# Reading a charged helix: what a binder needs against a PhoU domain protein

An arginine and a lysine sit about one helical turn apart on the target's surface, two positive charges side by side with greasy isoleucines close at hand. What should a binder put in front of them?

The target is a PhoU domain-containing protein from Tsukamurella, and the binder is a small helical protein of 93 residues. Every structure and every binding outcome here is a computer estimate, inferred from predicted interfaces and never measured in the laboratory.

Target sequence: MTSDPADLHDGVVQILDGVTDVRRHLAALRHQYLALTDDHLDVDDLGPAVSVPEALAAVHQGLISVDETLRTVTEATYDAMRLTSRLKGRDLEDQRANADFELTGDTPEARRISARILVKLARQEGEEPEPWVLAVAEGRLNA

Starting binder sequence: SEETRRTGRNLRRRFKQAIEKAEEAVRRLRRAGDNDLADDLAAELKYAKRYFKKLMERVEYPSAVFKATRLINFISSAAERTFPILEAQAAAQ

Structure prediction before any mutation:
Amino acid sequence: MTSDPADLHDGVVQILDGVTDVRRHLAALRHQYLALTDDHLDVDDLGPAVSVPEALAAVHQGLISVDETLRTVTEATYDAMRLTSRLKGRDLEDQRANADFELTGDTPEARRISARILVKLARQEGEEPEPWVLAVAEGRLNA
Amino acid sequence: SEETRRTGRNLRRRFKQAIEKAEEAVRRLRRAGDNDLADDLAAELKYAKRYFKKLMERVEYPSAVFKATRLINFISSAAERTFPILEAQAAAQ
């Protein structure tokens, strides 16, 4: 049993959430560093000599660079998501993963209701629903 | 952030519009006697309102924005698809 493409796509989307968390943490740290005053700080002598203002400026620029790098990670992840959203399979689980849409709802019951609506609309339009949608509505595929 | 707040305002406006459209669809379905679809759509709206509220608590996360957009699109599409059906039924009478 392999994960279906929709579950894998969701996993990639979660990378974006993780980057958002890191960028929020980074923004808080940048703010905290900007609030430091150099009259209460020293720099140790374990490396090249640098003044407190020079050290703070370098830290600030470095953290800006980290944030810009995280932005490029976001962009690359988003680009990958375009392709992960397009991968398709051939069985019912893969048909679901490849569909143009996901069933909406944060609970199985909500997703079954969504599936039932789609089935009823399709049939009233004179069409048959996608097989995977019908399977969810009828309980033959997990919601 | 200002972008996050703008996104949240946009999503709330779009959700309100989708819900209003779908509530009208429910009313029309019931008047036409299609209580089976009307009941499902009404239940969907109940779950959608609760789910949307939860998603807006996380609107700074891309996954929440994506899911809210799909929810809005589903509600709006479901509602819009009922109107031609109802008009065809009325014309057949």
């Amino acid at each position: 049993m392999t994960s279906d493409p929709a579950d894998l796509h969701d996993g990639v989307v979660q990378i974006l959430d993780g980057v958002t968390d890191v960028r929020r943490h980074l923004a808080a740290l940048r703010h905290q560093y900007l609030a430091l005053t150099d009259d209460h700080l020293d720099v140790d002598d374990l490396g090249p000599a640098v003044s407190v203002p020079e050290a703070l400026a370098a830290v600030h620029q470095g953290l800006i660079s980290v944030d810009e790098t995280l932005r490029t990670v976001t962009e690359a992840t988003y680009d990958a998501m375009r392709l992960t959203s397009r991968l398709k399979g051939r069985d019912l689980e893969d048909q679901r993963a490849n569909a143009d849409f996901e069933l909406t709802g944060d609970t199985p019951e909500a997703r079954r209701i969504s599936a039932r609506i789609l089935v009823k609309l399709a049939r009233q339009e004179g069409e048959e629903p996608e097989p995977w949608v019908l399977a969810v509505a009828e309980g033959r595929l997990n919601a | 952030s200002e972008e996050t707040r703008r996104t949240g305002r946009n999503l709330r406006r779009r959700f309100k519009q989708a819900i209003e459209k779908a509530e009208e669809a429910v009313r029309r379905l019931r008047r036409a006697g299609d209580n089976d679809l009307a009941d499902d759509l009404a239940a969907e709206l109940k779950y959608a309102k609760r789910y949307f509220k939860k998603l807006m608590e996380r609107v700074e996360y891309p996954s929440a924005v994506f899911k809210a957009t799909r929810l809005i699109n589903f509600i709006s599409s479901a509602a819009e698809r009922t109107f031609p059906i109802l008009e065809a039924q009325a014309a057949a009478q």

The two positive charges are the target's R116 and K120. Around them lie the target's I113, I117 and L121, with the acidic E125 further along and a loop carrying T104 and D106. In the starting model, the binder faces this surface with helices 2 and 3. Its D40 forms salt bridges with both R116 and K120, and its F74 rests against T104, S114, I117 and L118. We change one binder residue at a time, always in the best design so far, which we call the parent sequence.

## 1. T69I

Say we engineer T69I into the binder. Gain, loss, or no real change in predicted binding? T69 sits on helix 3 and has no lasting contact with the target.

No real change is predicted. I69 finds no steady partner either. The mutation swaps a polar side chain for a greasy one, but apparently too far from the target to matter. The parent sequence stays as it was.

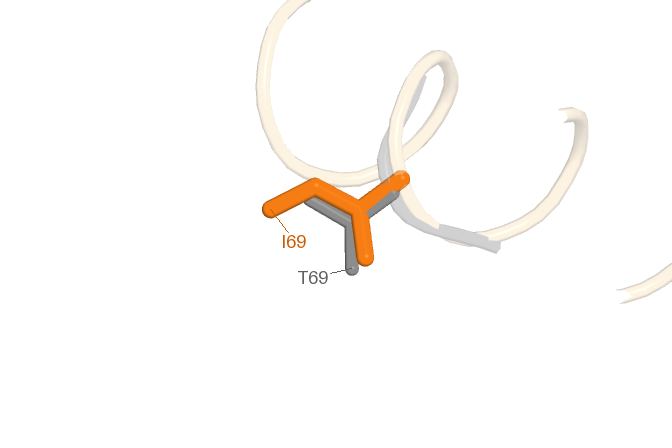
Close-up of T69I, with the old side chain in gray and the new one in orange; no target residue (blue) is close enough to be drawn. These views use one predicted model apiece and draw its polar contacts as dashes; only those that persist from model to model count as bonds in the text.

## 2. E44F

Is the E44F variant predicted to be a stronger binder? E44, on helix 2, hydrogen-bonds to the target's S114 and lies against S114 and I117.

Yes, it is predicted to be stronger. F44 gives up the hydrogen bond and rests against T104, I113 and I117. Nearby, the binder's Y47 trades its contacts with E109 for G105 and for hydrogen bonds to D106, while A43 loses its hold on I113. A likely reason is that a greasy ring suits the isoleucines better than a charged side chain does. F44 joins the parent sequence.

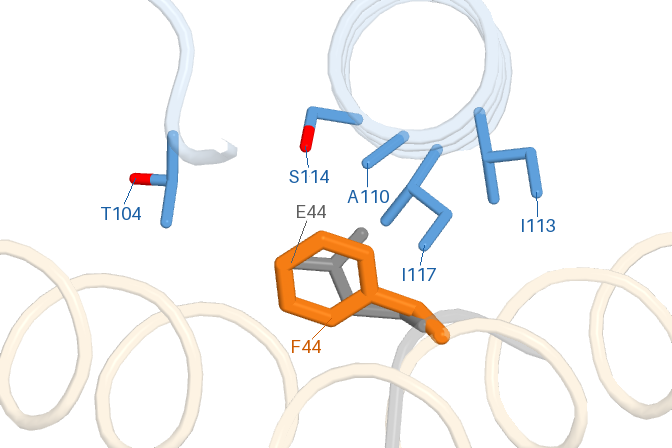
Close-up of E44F, with the target's T104, A110, I113, S114 and I117.

## 3. R81L

Is predicted binding to the target lower or higher after R81L? R81, on helix 3, does two jobs: it lies along the target's L121 and forms a salt bridge with E125.

Much lower, according to the prediction. L81 still touches L121, but its uncharged side chain cannot pair with E125. The missing salt bridge is the likely cause, since the greasy half of the contact survives. The mutation is dropped.

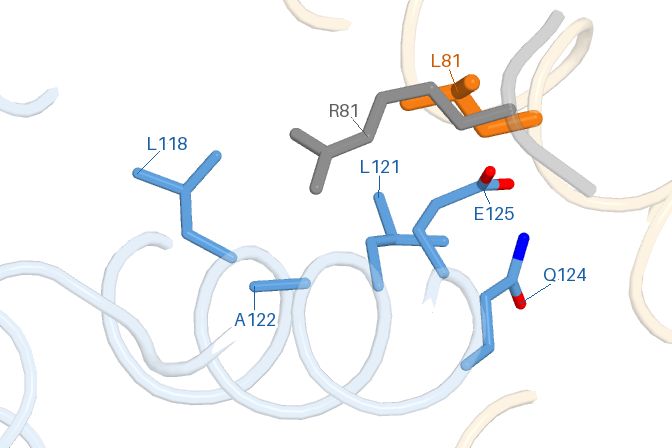
Close-up of R81L, with the target's L118, L121, A122, Q124 and E125.

## 4. D40R

Is the binder predicted to bind better or worse after D40R? D40, on helix 2, is the acid that answers our opening pair: it forms salt bridges with the target's R116 and K120 and also packs against R116 and I117.

Far worse, by the model's estimate. The prediction no longer settles on a trustworthy placement for the binder, so there are no new contacts to interpret. The chemistry offers a plausible reason: a positive side chain would face two positive charges, and like charges repel. D40 stays in the parent sequence.

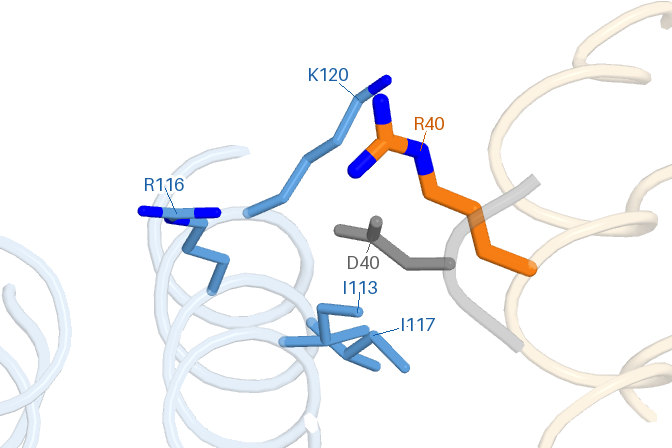
Close-up of D40R, with the target's I113, R116, I117 and K120.

## 5. A78V

Had the designers chosen A78V, would the binder be expected to hold the target more firmly? A78 is a small residue on helix 3 that only grazes the target's I117 and L121.

No, the predicted hold is about as firm as before. V78 does make fuller contact with both residues, yet the estimate hardly moves. Perhaps the added greasy surface is simply too small to count. The parent sequence is unchanged.

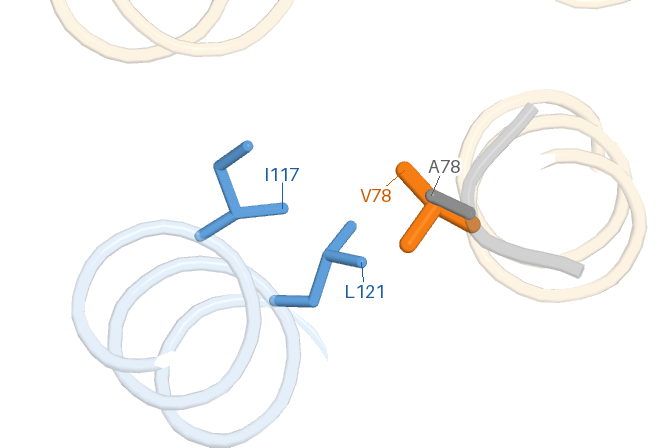
Close-up of A78V, with the target's I117 and L121.

## 6. Y61K

Is Y61K a neutral change as far as predicted binding goes? Y61 lies in the loop before helix 3. It packs against the target's D17, T20 and D21, and hydrogen-bonds to D21.

No, it is predicted to be beneficial. That is surprising, because K61 makes no steady contact at all. Other contacts go too: the binder's Y51 leaves G105, E60 loses its salt bridge with R24, and P62 leaves L16. A positive charge near D17 and D21 might help from a distance, but the contacts themselves don't explain the gain. K61 joins F44 in the parent sequence.

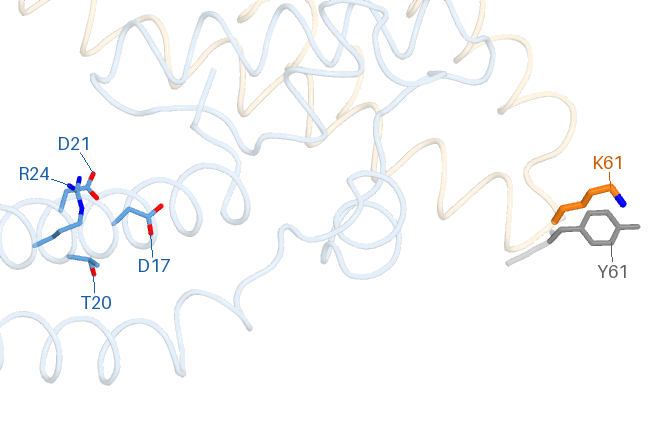
Close-up of Y61K, with the target's D17, T20, D21 and R24.

## 7. A43K

Say we engineer A43K into the binder. Gain, loss, or no real change in predicted binding? A43, on helix 2, has only a faint contact with the target's I113.

No real change, the model suggests. K43 forms a salt bridge with E109 and packs against I113. The binder's D40 and Y47 also reach I113, and F44 reaches A110. In exchange, Y47 loses G105 and its hydrogen bonds to D106. The new charge pair may be roughly paid for by those losses. The mutation is not carried forward.

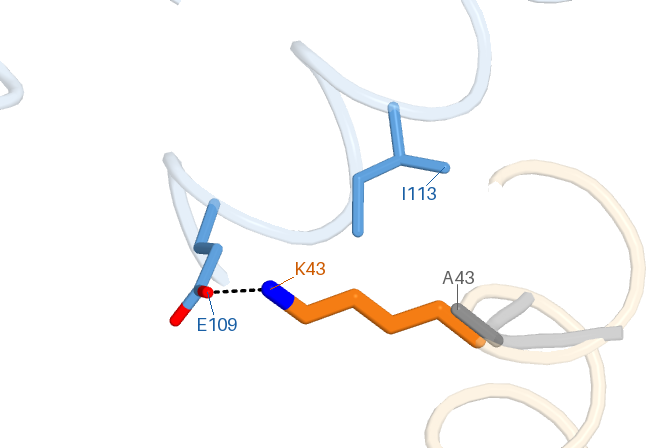
Close-up of A43K, with the target's E109 and I113.

## 8. R70I

Is the R70I variant predicted to be a stronger binder? R70, on helix 3, lightly touches the target's F101, E102 and T104.

No, it is expected to bind about as well. I70 packs against T104, while its neighbor L71 lets go of that same residue; Y51 regains G105. One greasy side chain seems to have taken over another's contact, which would leave little net profit. R70 remains.

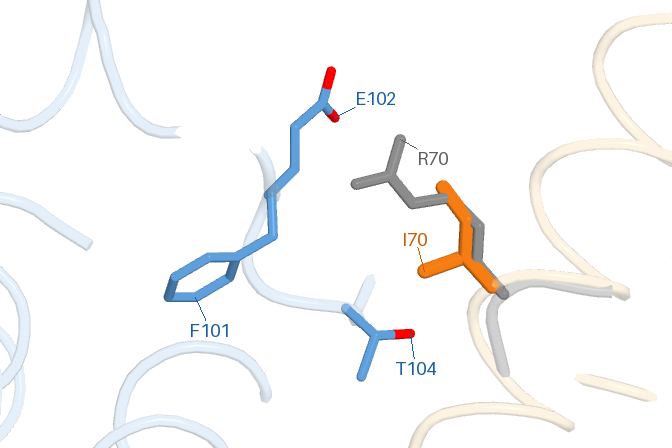
Close-up of R70I, with the target's F101, E102 and T104.

## 9. T69I, in the newer parent

Does predicted binding go lower or higher after T69I, now that the parent sequence carries F44 and K61? T69 still has no steady target contact.

Neither; the prediction is essentially the same. I69 touches nothing lasting on the target, just as in the original background. Distance from the interface remains the simplest explanation, and T69 stays.

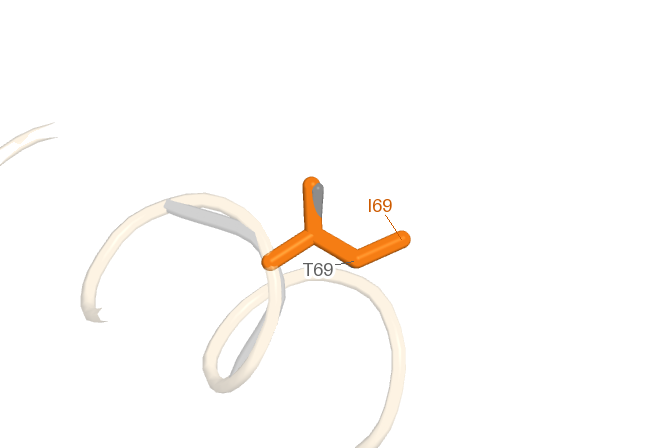
Close-up of T69I in the newer parent; no target residue is close enough to be drawn.

## 10. A78V, in the newer parent

Is the binder expected to bind better or worse after A78V in this same background? A78 again only brushes the target's I117 and L121.

Neither; predicted binding is similar. V78 packs against both residues, but this time the binder's F74 gives up its contact with I117. The larger side chain may just be sharing a surface that was already covered. The parent sequence keeps A78.

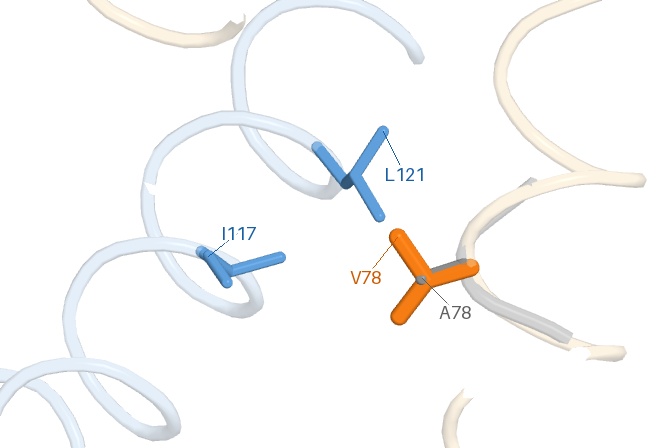
Close-up of A78V in the newer parent, with the target's I117 and L121.

## 11. R31E

Had the designers chosen R31E, would the binder be expected to hold on more firmly? R31 is on helix 1, with no steady target contact, and the mutation reverses its charge.

No, about as firmly as before, by prediction. E31 has no steady contact either. Even a full reversal of charge seems to count for little at a position that doesn't engage the target. R31 is kept.

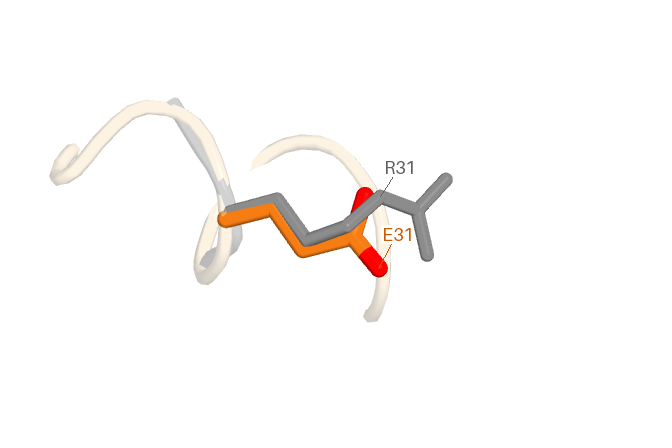
Close-up of R31E; no target residue is close enough to be drawn.

## 12. K67R

Is K67R neutral as far as predicted binding goes? K67, on helix 3, makes no steady contact with the target, and the mutation keeps its positive charge.

Yes, neutral in the prediction. R67 stays out of contact too. The binder's R70 picks up a hydrogen bond to the backbone of E102, but the estimate doesn't reward it. With the charge preserved and no contact at stake, a flat result is unsurprising. K67 stays.

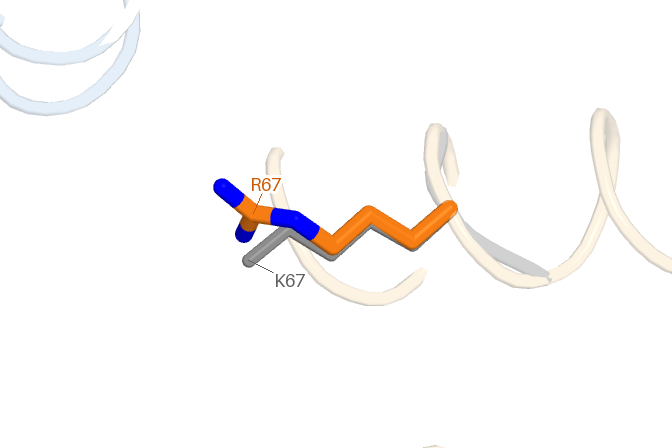
Close-up of K67R, with the old binder laid onto the new pose; no target residue is close enough to be drawn.

## 13. E24R

Say we engineer E24R into the binder, reversing a charge on helix 1. Gain, loss, or no real change in predicted binding? E24 has no steady target contact.

No real change is expected. R24 of the binder, not to be confused with the target's own R24, also makes no steady contact. As at position 31, the charge probably lies too far from the interface to matter. E24 remains.

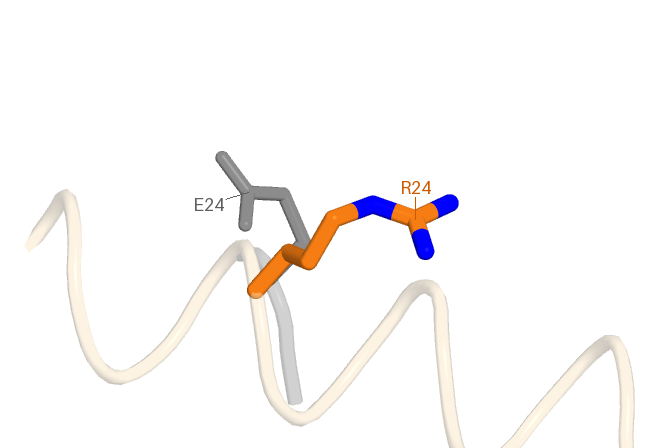
Close-up of E24R; no target residue is close enough to be drawn.

## 14. F44W

Is the F44W variant predicted to be a stronger binder? F44 packs against the target's T104, I113 and I117. Tryptophan is also aromatic, but bigger.

No, it is predicted to be weaker. Yet W44 keeps all three contacts and adds S114, so a contact list alone would mislead us. The extra bulk may fit less comfortably here, though the contacts don't show how. F44 holds its place.

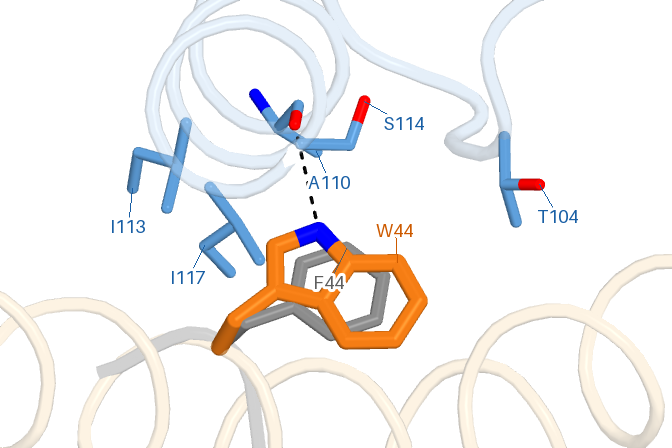
Close-up of F44W, with the target's T104, A110, I113, S114 and I117.

## 15. R81Y

Is predicted binding lower or higher after R81Y? R81 packs against the target's L121 and forms a salt bridge with E125. Tyrosine offers an aromatic ring, but no positive charge.

Much lower, the model predicts. Y81 keeps L121 and loses E125, the same pattern we saw with leucine. Losing the charge pair again looks like the likely cause. R81 stays.

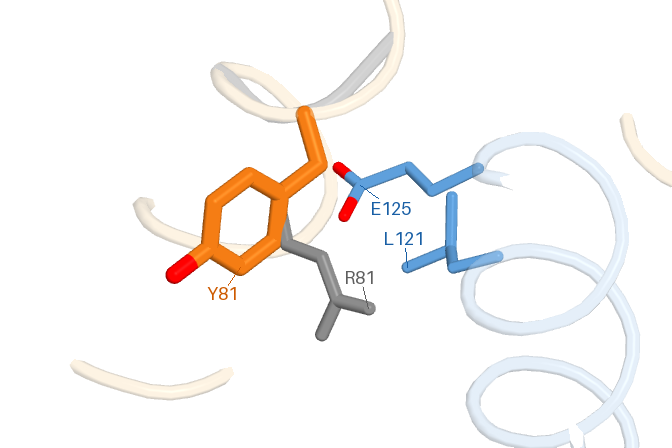
Close-up of R81Y, with the old binder laid onto the new pose and the target's L121 and E125.

## 16. I85V

Does the model expect the binder to bind better or worse after I85V? I85, near the end of helix 3, packs against the target's Q124. Valine is slightly smaller and just as greasy.

Neither; predicted binding is similar. V85 touches Q124 only faintly, as its smaller size might suggest, and the predicted cost is negligible. This contact seems to carry little weight. I85 remains in the parent sequence.

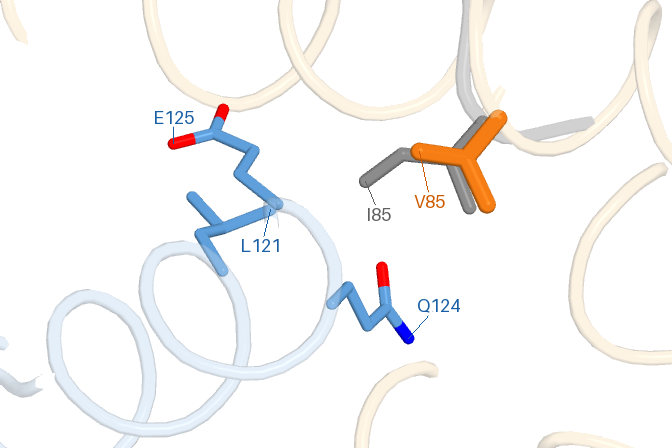
Close-up of I85V, with the target's L121, Q124 and E125.

## 17. R81H

Had the designers chosen R81H, would the binder be expected to hold on more firmly? R81 still has L121 and its salt bridge with E125. Histidine is polar and can hydrogen-bond, but is often uncharged at neutral pH.

No, less firmly, by prediction. H81 packs against both L121 and E125, and even hydrogen-bonds to E125. The loss is plain, though smaller than with leucine or tyrosine. A hydrogen bond may be only a partial substitute for arginine's dependable charge. R81 is kept.

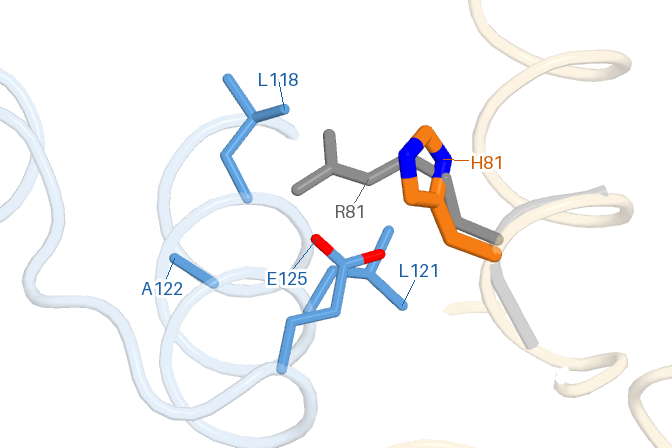
Close-up of R81H, with the target's L118, L121, A122 and E125.

## 18. N73D

Is N73D a neutral change as far as predicted binding goes? N73, on helix 3, has no steady target contact, and the mutation adds a negative charge.

Yes, neutral by the model's estimate. D73 reaches no steady partner either, so the new charge probably has nothing close enough to act on. N73 stays.

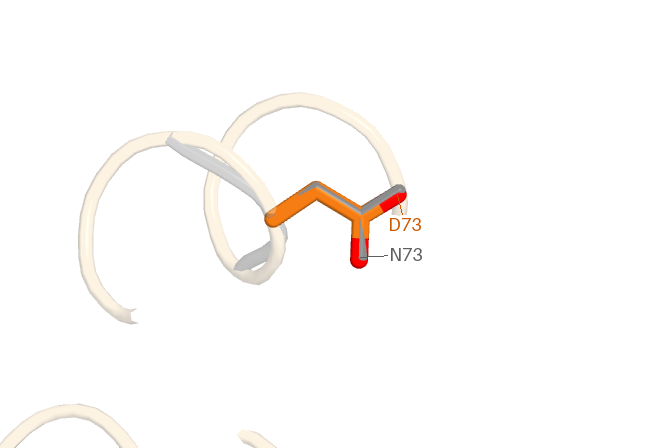
Close-up of N73D; no target residue is close enough to be drawn.

## 19. D36E

Say we engineer D36E into the binder. Gain, loss, or no real change in predicted binding? D36, on helix 2, packs against the target's K120 and forms a salt bridge with it. Glutamate carries the same charge on a longer side chain.

No real change is predicted, even though E36 barely reaches K120 and the salt bridge is gone. Perhaps D40, which also pairs with K120, makes this one expendable. D36 remains.

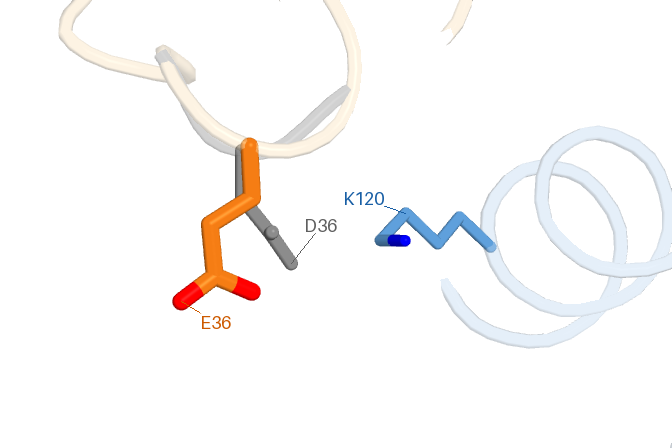
Close-up of D36E, with the target's K120.

## The best design

The best design overall is the starting binder with E44F + Y61K, and it is predicted to bind far better than the start.

Final binder sequence: SEETRRTGRNLRRRFKQAIEKAEEAVRRLRRAGDNDLADDLAAFLKYAKRYFKKLMERVEKPSAVFKATRLINFISSAAERTFPILEAQAAAQ

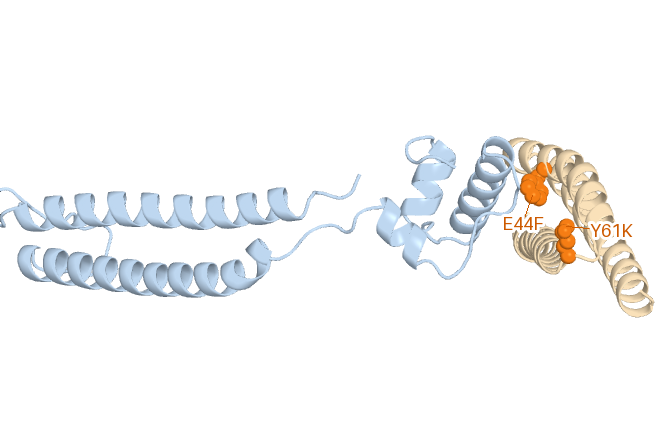
The whole final complex, target in pale blue and binder in pale orange, with the side chains that differ from the start as orange spheres.

## What this target wants from a binder

The predictions favor matching charge at two places. Opposite the target's R116 and K120, position 40 wants an acid; avoid a positive side chain there. Opposite E125, position 81 wants arginine, which also lies along L121. Leucine, tyrosine and histidine all lose ground in the predictions, histidine the least.

Between these anchors, position 44 favors phenylalanine against T104, I113 and I117. Glutamate and tryptophan both rank lower, so greasy is good but bigger is not better. At position 61, lysine is favored over tyrosine, for reasons the contacts leave open.

Other positions look forgiving. Position 36 accepts either acid, and positions 43, 70, 78 and 85 tolerate the swaps tried, even when contacts shift. Changes at 24, 31, 67, 69 and 73, away from the target, have no noticeable predicted effect. The binder's L37, Y47, K54 and F74 also touch the target in the final model, but they were never mutated, so their importance is untested.

The predictions favor keeping the charge pairs at 40 and 81, placing a well-sized greasy ring between them, and not trusting a longer contact list to mean stronger predicted binding.